The target is a Cro/CI family transcriptional regulator from Gammaproteobacteria, possibly a single domain of it; proteins of this family typically bind DNA through a helix-turn-helix.

Target sequence: MTPLVKNKIIHLANQSEIARRLGTKPQTVNLWFKNGVPAQKVLSLCECLEWRITPHEVAPDIYPNTNDGLPSEHLVLQVSN

The site has three parts. One is an exposed strand, His74 to Ser80, with Glu73 before it and Asn81 after it. Another is a helical patch of Leu4, Asn7, Lys8, His11, Leu12 and Glu57. The third is the loop from Glu50 to Thr54, where Arg52 stands out. The site therefore offers a strand edge, greasy leucines and several charges.

The binder is a 68-residue minibinder.

Starting sequence: PRLTFYRDKATNTVTAIAPASASERDKAFILAQLQRLADNPSERTARRVARELRRRLGIPVEYIPPPQ

This is the structural model for those sequences.
């Protein structure tokens, strides 16, 4: 997980809060930030962050397309120069 | 429902995570507002975009500033 994505997640919620929302320990979440989020945890992480970050942003190797893993009620709209 | 938007400084990509229930007219408006931020990247522009999106869409809108 890139430093940019890590810093974005930390702006959304601290590691202790993420751990509480997911029913796990802060040390476990810290290991995810160091080593990468396990494939089976990517969606629950995005869900506990209320889809303010996408599965593609967290794990582009697992979710290679921008809308991959997003619930149907969410839509990614994007522009770039 | 809510809308969250942010800019990736490295790529100058502006992203919104919007309700899929948004009309085609509202999607076009959202894209136009994201383009404004991409064209003139600043915190002031981001605040103006957030205000215009809230006014038009009538939903909570959150701008996520870039990390340091």
């Amino acid at each position: 997980m890139t430093p940019l994505v890590k810093n974005k997640i930390i702006h959304l919620a601290n590691q202790s809060e993420i751990a509480r929302r997911l029913g796990t320990k802060p040390q476990t979440v810290n290991l995810w930030f160091k080593n990468g989020v396990p494939a089976q945890k990517v969606l629950s992480l995005c869900e506990c962050l209320e889809w303010r970050i996408t599965p593609h942003e967290v794990a582009p190797d697992i979710y290679p397309n921008t809308n991959d893993g997003l619930p149907s009620e969410h839509l990614v709209l994007q522009v770039s120069n | 429902p809510r809308l969250t938007f942010y800019r990736d400084k490295a790529t100058n990509t502006v992203t919104a995570i919007a309700p899929a229930s948004a009309s085609e007219r509202d999607k076009a408006f959202i894209l136009a507002q994201l383009q404004r931020l991409a064209d003139n990247p600043s915190e002031r522009t981001a605040r103006r975009v957030a205000r215009e999106l809230r006014r038009r869409l009538g939903i909570p809108v959150e701008y996520i500033p870039p990390p340091q």

In its model, strand 2 pairs with the target's strand through the backbone of Val14, Ala16, Ala18 and Ala20. Helix 1 lays Lys27, Ile30, Leu31 and Leu34 over target Leu77, while strands 1 and 3 reach the helical patch and Arg52.

Structures and outcomes alike are computed, not measured: each effect described here rests on how a structure prediction model scores the interface. Whether any of these designs binds is unknown.

### Step 1: positions 17, 20 and 27

The starting design is the parent, and the mutations are Ile17 to Thr, Ala20 to Glu and Lys27 to His. Predicted binding is sharply reduced, and the parent stays. In the parent, Ile17 on strand 2 rests against target Arg52, Thr54 and His74, Ala20 pairs with the backbone of target Glu73, and Lys27 on helix 1 covers target Leu75 and Leu77. The variant has no reliable placement on the target, so no new contacts can be read. One likely factor is charge, since Glu20 would sit near target Glu73.

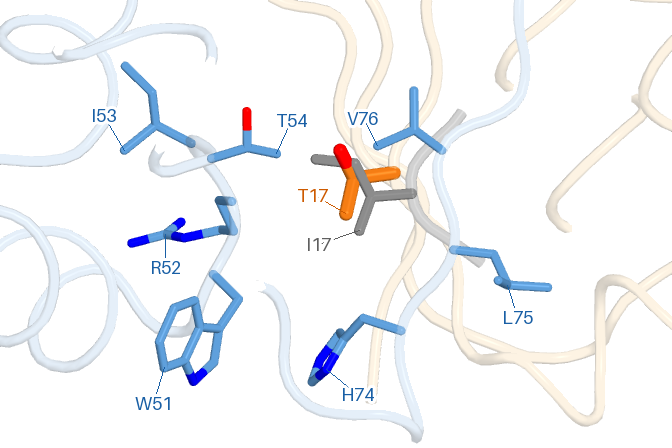
Ile17 to Thr near target Arg52, Thr54 and His74, with the old side chain gray, the new one orange and the target's residues blue. Each close-up shows one of several predicted models, with close polar atoms joined by dashes; some don't hold up in repeat predictions, and the text doesn't count them.

### Step 2: positions 1, 6 and 27

Against the same parent, the mutations are Pro1 to Gln, Tyr6 to Arg and Lys27 to Arg. The variant ranks lower and is not carried forward. Position 1 has no steady contact either way, and Arg27 still covers target Leu75 and Leu77. On strand 1, Tyr6 hydrogen-bonds to target Lys8 and Glu57; Arg6 instead forms a salt bridge with Glu57 and a hydrogen bond to the backbone of Arg52. Ile17 loses its contacts with Arg52 and Thr54. The cost may come from placing a positive charge close to target Lys8 and Arg52.

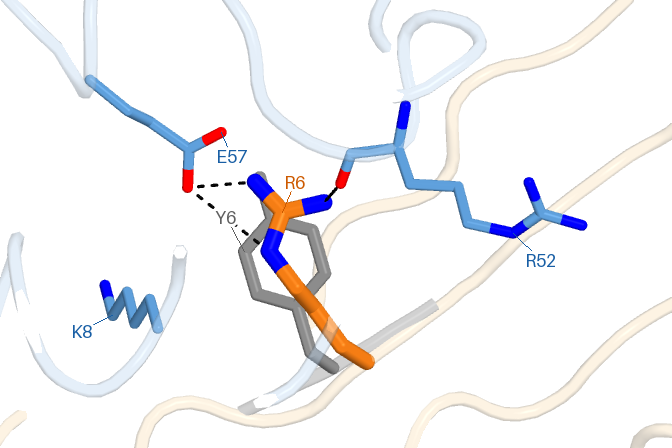
Tyr6 to Arg beside target Lys8, Arg52 and Glu57.

### Step 3: positions 27 and 30

Two helix 1 mutations are made to the starting design: Lys27 to Arg and Ile30 to Val. Predicted binding is improved, and this variant becomes the parent. Arg27 keeps the contacts with target Leu75 and Leu77, and the smaller Val30 still rests on Leu77. Elsewhere, Arg2 loses its hydrogen bond to the backbone of target Glu50. The listed contacts do not explain the gain, and the two mutations cannot be separated.

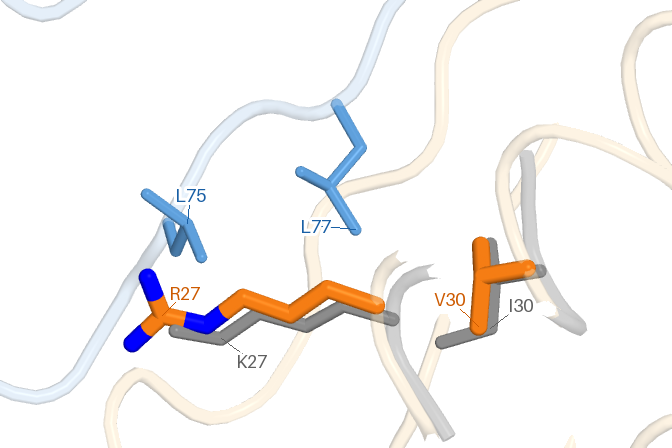
Lys27 to Arg and Ile30 to Val over target Leu75 and Leu77.

### Step 4: positions 17 and 67

The new parent receives Ile17 to Thr and Pro67 to Tyr. Predicted affinity falls steeply, so the parent is kept. Thr17 makes only faint contact with the target's strand and loop, where Ile17 had been firmly seated. In the loop near the binder's end, Tyr67 keeps target Asn7 but loses His11. Glu62 also loses its packing against Arg52. Threonine is smaller and more polar than isoleucine, which probably leaves this pocket poorly filled.

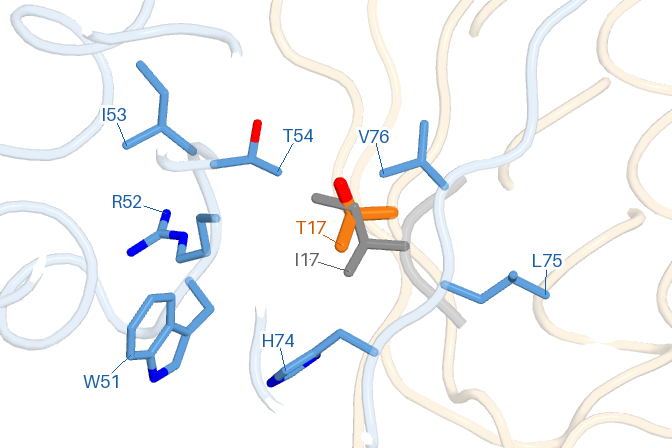
Ile17 to Thr among target Arg52, Thr54, His74 and neighboring residues.

### Step 5: positions 20 and 62

Here the mutations are Ala20 to Val, in the loop after strand 2, and Glu62 to Pro, on strand 3. Together they are predicted to weaken binding greatly, and the parent stands. Val20 keeps the backbone pairing with target Glu73 and even gains contact with Leu75. Glu62, however, had a salt bridge with target Arg52, and Pro62 scarcely reaches it. The loss of that negative charge is a plausible reason, though Val20 is not cleared.

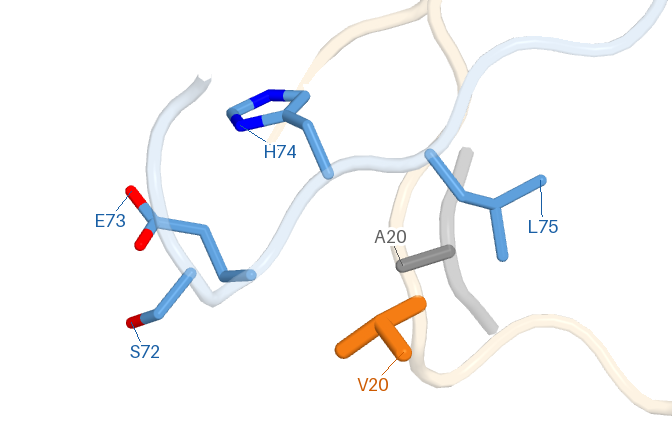
Ala20 to Val beside target Glu73, His74 and Leu75.

### Step 6: positions 10, 16 and 20

The parent takes Ala10 to Arg, Ala16 to Arg and Ala20 to Pro. The variant ranks far lower and is dropped. Ala10 lies in a loop with only slight contact to target Leu4. Ala16 and Ala20 both pair through their backbones, with target Leu77 and Glu73. None of the three has a dependable position in the variant's model. A long, charged arginine in the middle of the paired strand may simply be too bulky.

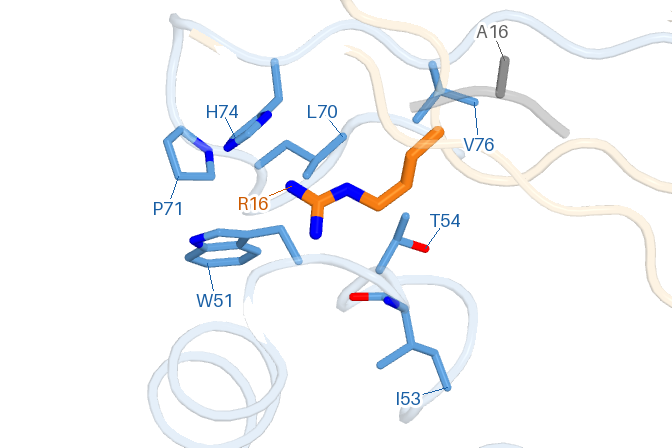
Ala16 to Arg, laid onto the earlier design's pose, near target Trp51, Ile53, Thr54, His74 and Val76.

### Step 7: positions 16 and 38

Two alanines become glycine: Ala16 to Gly on strand 2 and Ala38 to Gly on helix 1. Predicted binding is again strongly reduced, leaving the parent unchanged. In the parent, the backbone of Ala16 bonds with that of target Leu77, and the backbone of Ala38 bonds to Asn81. The variant is not placed with any confidence, and the contacts alone do not say which glycine matters more.

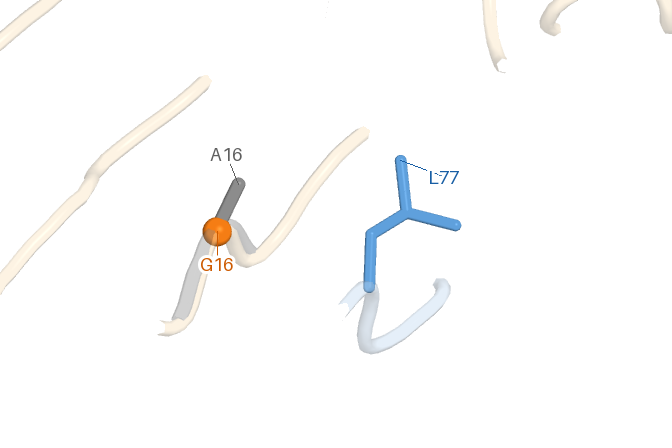
Ala16 to Gly beside target Leu77.

### Step 8: positions 10, 16 and 31

This step combines Ala10 to Arg, Ala16 to Gly and Leu31 to Val. Predicted affinity falls, though less severely than in the previous step, and the parent remains. Gly16 keeps its backbone pairing with target Leu77, Val31 still touches Leu77, and Arg10 now rests on Leu4. Gln35 also gains contacts with Val79 and Ser80. Against this, Ile17 loses Thr54 and Arg27 loses Leu77. Valine's smaller size on helix 1 may cost some greasy cover.

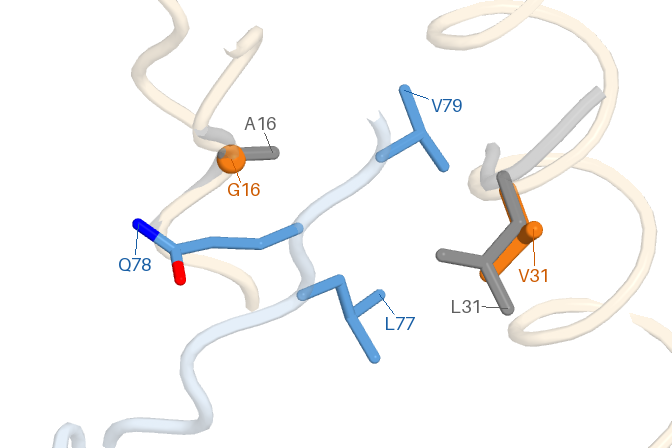
Ala16 to Gly and Leu31 to Val near target Leu77, Gln78 and Val79.

### Step 9: positions 16 and 34

The mutations are Ala16 to Ile on strand 2 and Leu34 to Trp on helix 1. The variant ranks far below the parent, which is retained. Leu34 covers target Leu77 and Val79 in the parent, next to the strand pairing made by Ala16. Neither new side chain is confidently located. Both are larger than what they replace, so crowding between helix, strand and target is a reasonable suspicion.

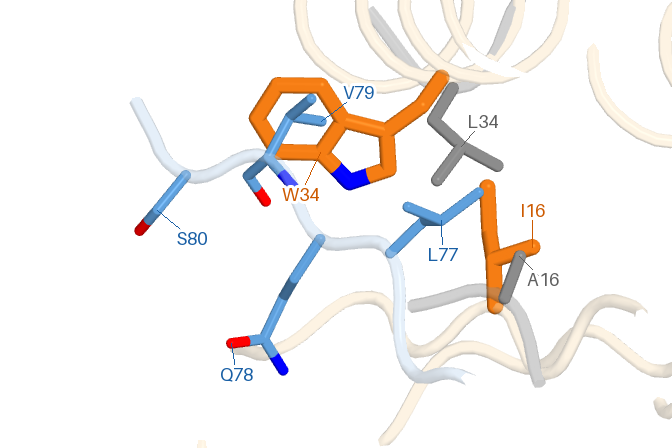
Leu34 to Trp and Ala16 to Ile, laid onto the earlier design's pose, near target Leu77, Gln78, Val79 and Ser80.

### Step 10: positions 38 and 62

Ala38 to Phe and Glu62 to Lys are made together. They are predicted to weaken binding by a wide margin, and the parent holds. Phe38 gains contact with target Val79, Ser80 and Asn81, but the backbone hydrogen bond to Asn81 goes. Lys62 turns to target His11 and Leu12, and the salt bridge with Arg52 is lost. Putting a positive charge where a negative one met Arg52 likely hurts.

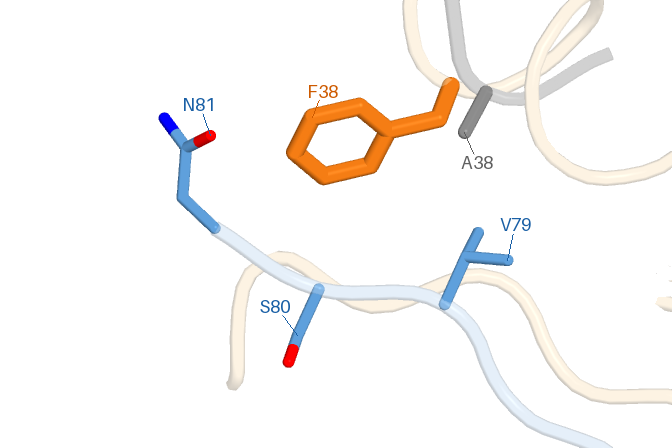
Ala38 to Phe against target Val79, Ser80 and Asn81.

### Step 11: positions 6, 22 and 48

The parent receives Tyr6 to Ser, Ala22 to Leu and Arg48 to Glu. Predicted affinity rises, and this variant becomes the parent. Ser6 keeps a hydrogen bond to target Lys8 but gives up Tyr6's contacts with Glu57. Positions 22, in a loop, and 48, on helix 2, have no steady target contact before or after. Arg2 gains packing on Arg52, Asp8 on Leu4 and Thr15 on Gln78, while Arg27, Glu62 and Ile64 each lose a packing contact. This mixed picture does not explain the gain or assign it to one mutation.

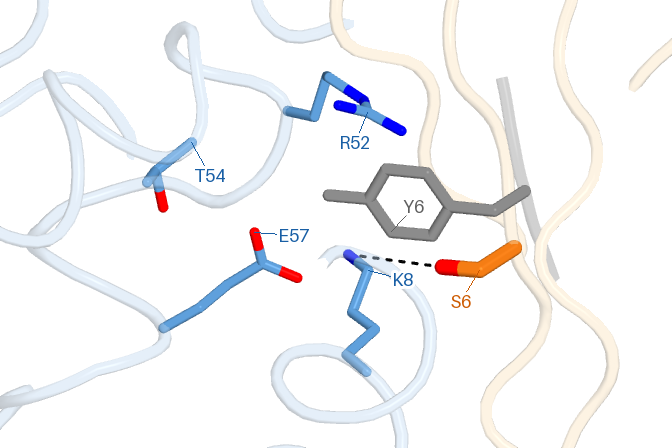
Tyr6 to Ser near target Lys8, Arg52, Thr54 and Glu57.

### Step 12: positions 6, 20 and 64

Starting from the new parent, the mutations are Ser6 to Val, Ala20 to Lys and Ile64 to Leu. Predicted binding drops heavily, and the parent stays. Val6 touches target Lys8 but, lacking a polar side chain, cannot keep the hydrogen bond; that may be part of the cost. Lys20 retains the pairing with Glu73 and adds contacts with Ser72, His74 and Leu75. Leu64, on strand 3, loses Lys8 and His11 while meeting Arg52. More contact at position 20 does not rescue the group.

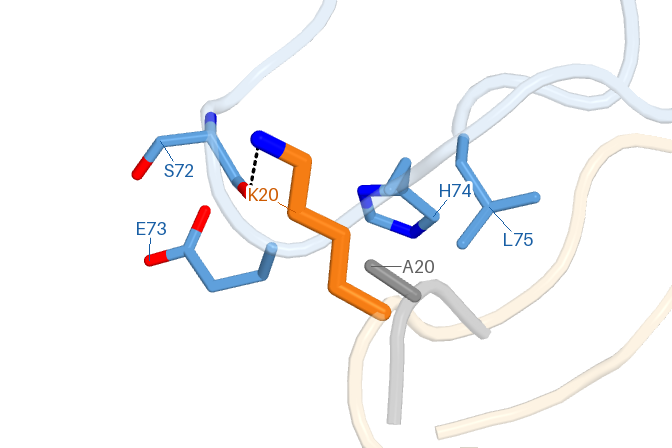
Ala20 to Lys beside target Ser72, Glu73, His74 and Leu75.

### Step 13: positions 38 and 63

Ala38 to Asn, on helix 1, is joined by Tyr63 to Glu, on strand 3. The variant ranks much lower than the parent and is set aside. Asn38 looks better locally, with a hydrogen bond to target Asn81 and packing on Val79 and Ser80. Tyr63's faint touch on His11 disappears. Farther away, Thr15 loses Gln78, and Ile17 loses Arg52 and Ile53. The contacts do not show why these shifts follow or which mutation is responsible.

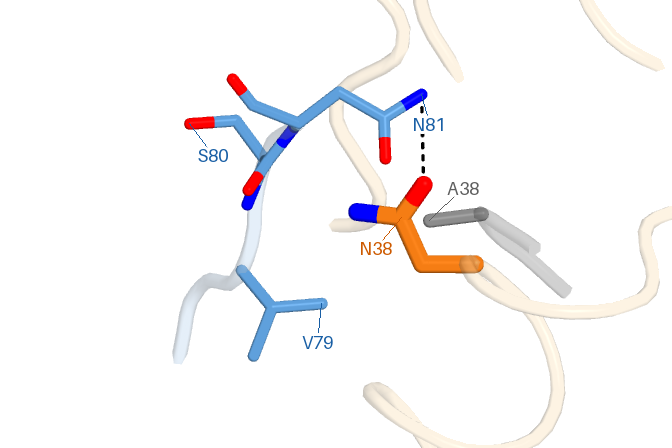
Ala38 to Asn near target Val79, Ser80 and Asn81.

### Step 14: positions 18 and 19

Two neighbors at the end of strand 2 change: Ala18 to Gly and Pro19 to Arg. Predicted binding is essentially unchanged, so the parent is kept. Gly18 holds the same backbone pairing with target Leu75, and Arg19, like Pro19, has only marginal contact. Arg2 loses its salt bridge with Glu50, while Asp39 gains a hydrogen bond to Asn81. The preserved pairing fits the flat result.

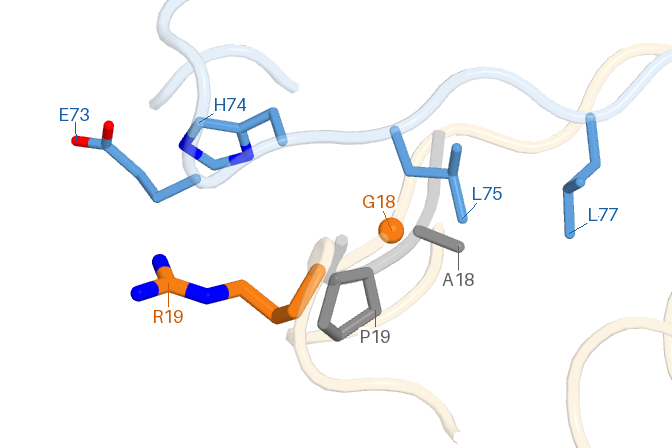
Ala18 to Gly and Pro19 to Arg near target Glu73, His74, Leu75 and Leu77.

### Step 15: positions 8, 18 and 67

The parent takes Asp8 to Arg, Ala18 to Val and Pro67 to Phe. Predicted affinity falls drastically, and the parent remains. Asp8 on strand 1 rests on target Leu4, Ala18 pairs with Leu75, and Pro67 touches Leu4 and Asn7. All three positions lose a trustworthy placement. Arg8 would bring positive charge toward a patch that already holds target Lys8, a possible contributor among three changes.

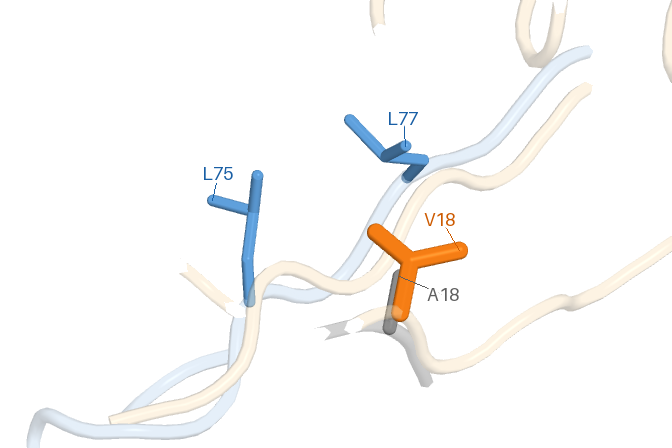
Ala18 to Val, laid onto the earlier design's pose, near target Leu75 and Leu77.

### Step 16: positions 4, 6 and 27

The mutations are Thr4 to Ser, Ser6 to Arg and Arg27 to Lys. They are predicted to weaken binding severely, and the parent is unchanged. Ser4 makes only slight contact with target Arg52, which Thr4 had covered. Arg6 trades the hydrogen bond to Lys8 for a salt bridge with Glu57, and Lys27 still rests on Leu75. As in step 2, an arginine at position 6 puts positive charge near Lys8 and Arg52, which may outweigh its new partner.

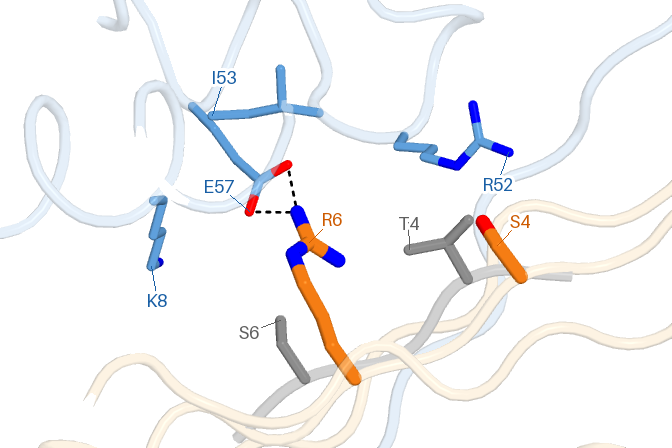
Ser6 to Arg and Thr4 to Ser near target Lys8, Arg52, Ile53 and Glu57.

### The best design

The overall best is the variant from step 11. It carries Arg27, Val30, Ser6, Leu22 and Glu48, ranks far above the starting design, and has a confidently predicted interface.

Final sequence: PRLTFSRDKATNTVTAIAPASLSERDRAFVLAQLQRLADNPSERTAREVARELRRRLGIPVEYIPPPQ

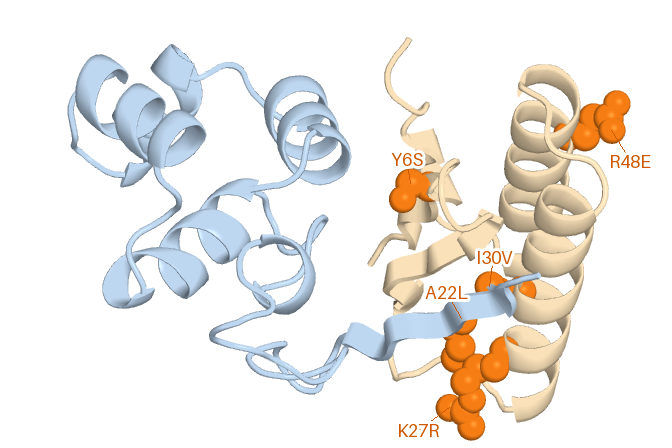
The whole final complex, with the target pale blue, the binder pale orange and the side chains that differ from the start as orange spheres.

### What this target wants from a binder

The predictions favor a binder strand paired with the target's strand from Glu73 to Val79. Small residues suit its pairing positions: alanine at 16 and 20 outranks every group containing a replacement, while glycine at 18 is tolerated. Ile17 should stay large and greasy, since both groups with threonine there fall far behind.

Helix 1 needs greasy cover over target Leu77 and Val79, from Val30, Leu31 and Leu34, with Arg27 over Leu75. Ala38 is best left alone, as glycine, phenylalanine and asparagine all appear in groups that rank far lower.

Near target Arg52, a negative charge at position 62 is favored. At position 6, a small polar serine appears in the best design, whereas arginine and valine appear only in lower-ranked ones. Ile64 and Pro67 are also worth keeping.

The main things to avoid are bulk or charge in the paired strand, extra positive charge near Lys8 and Arg52, and trusting added contacts alone. Most mutations were tested in groups, so these are leanings, not isolated effects.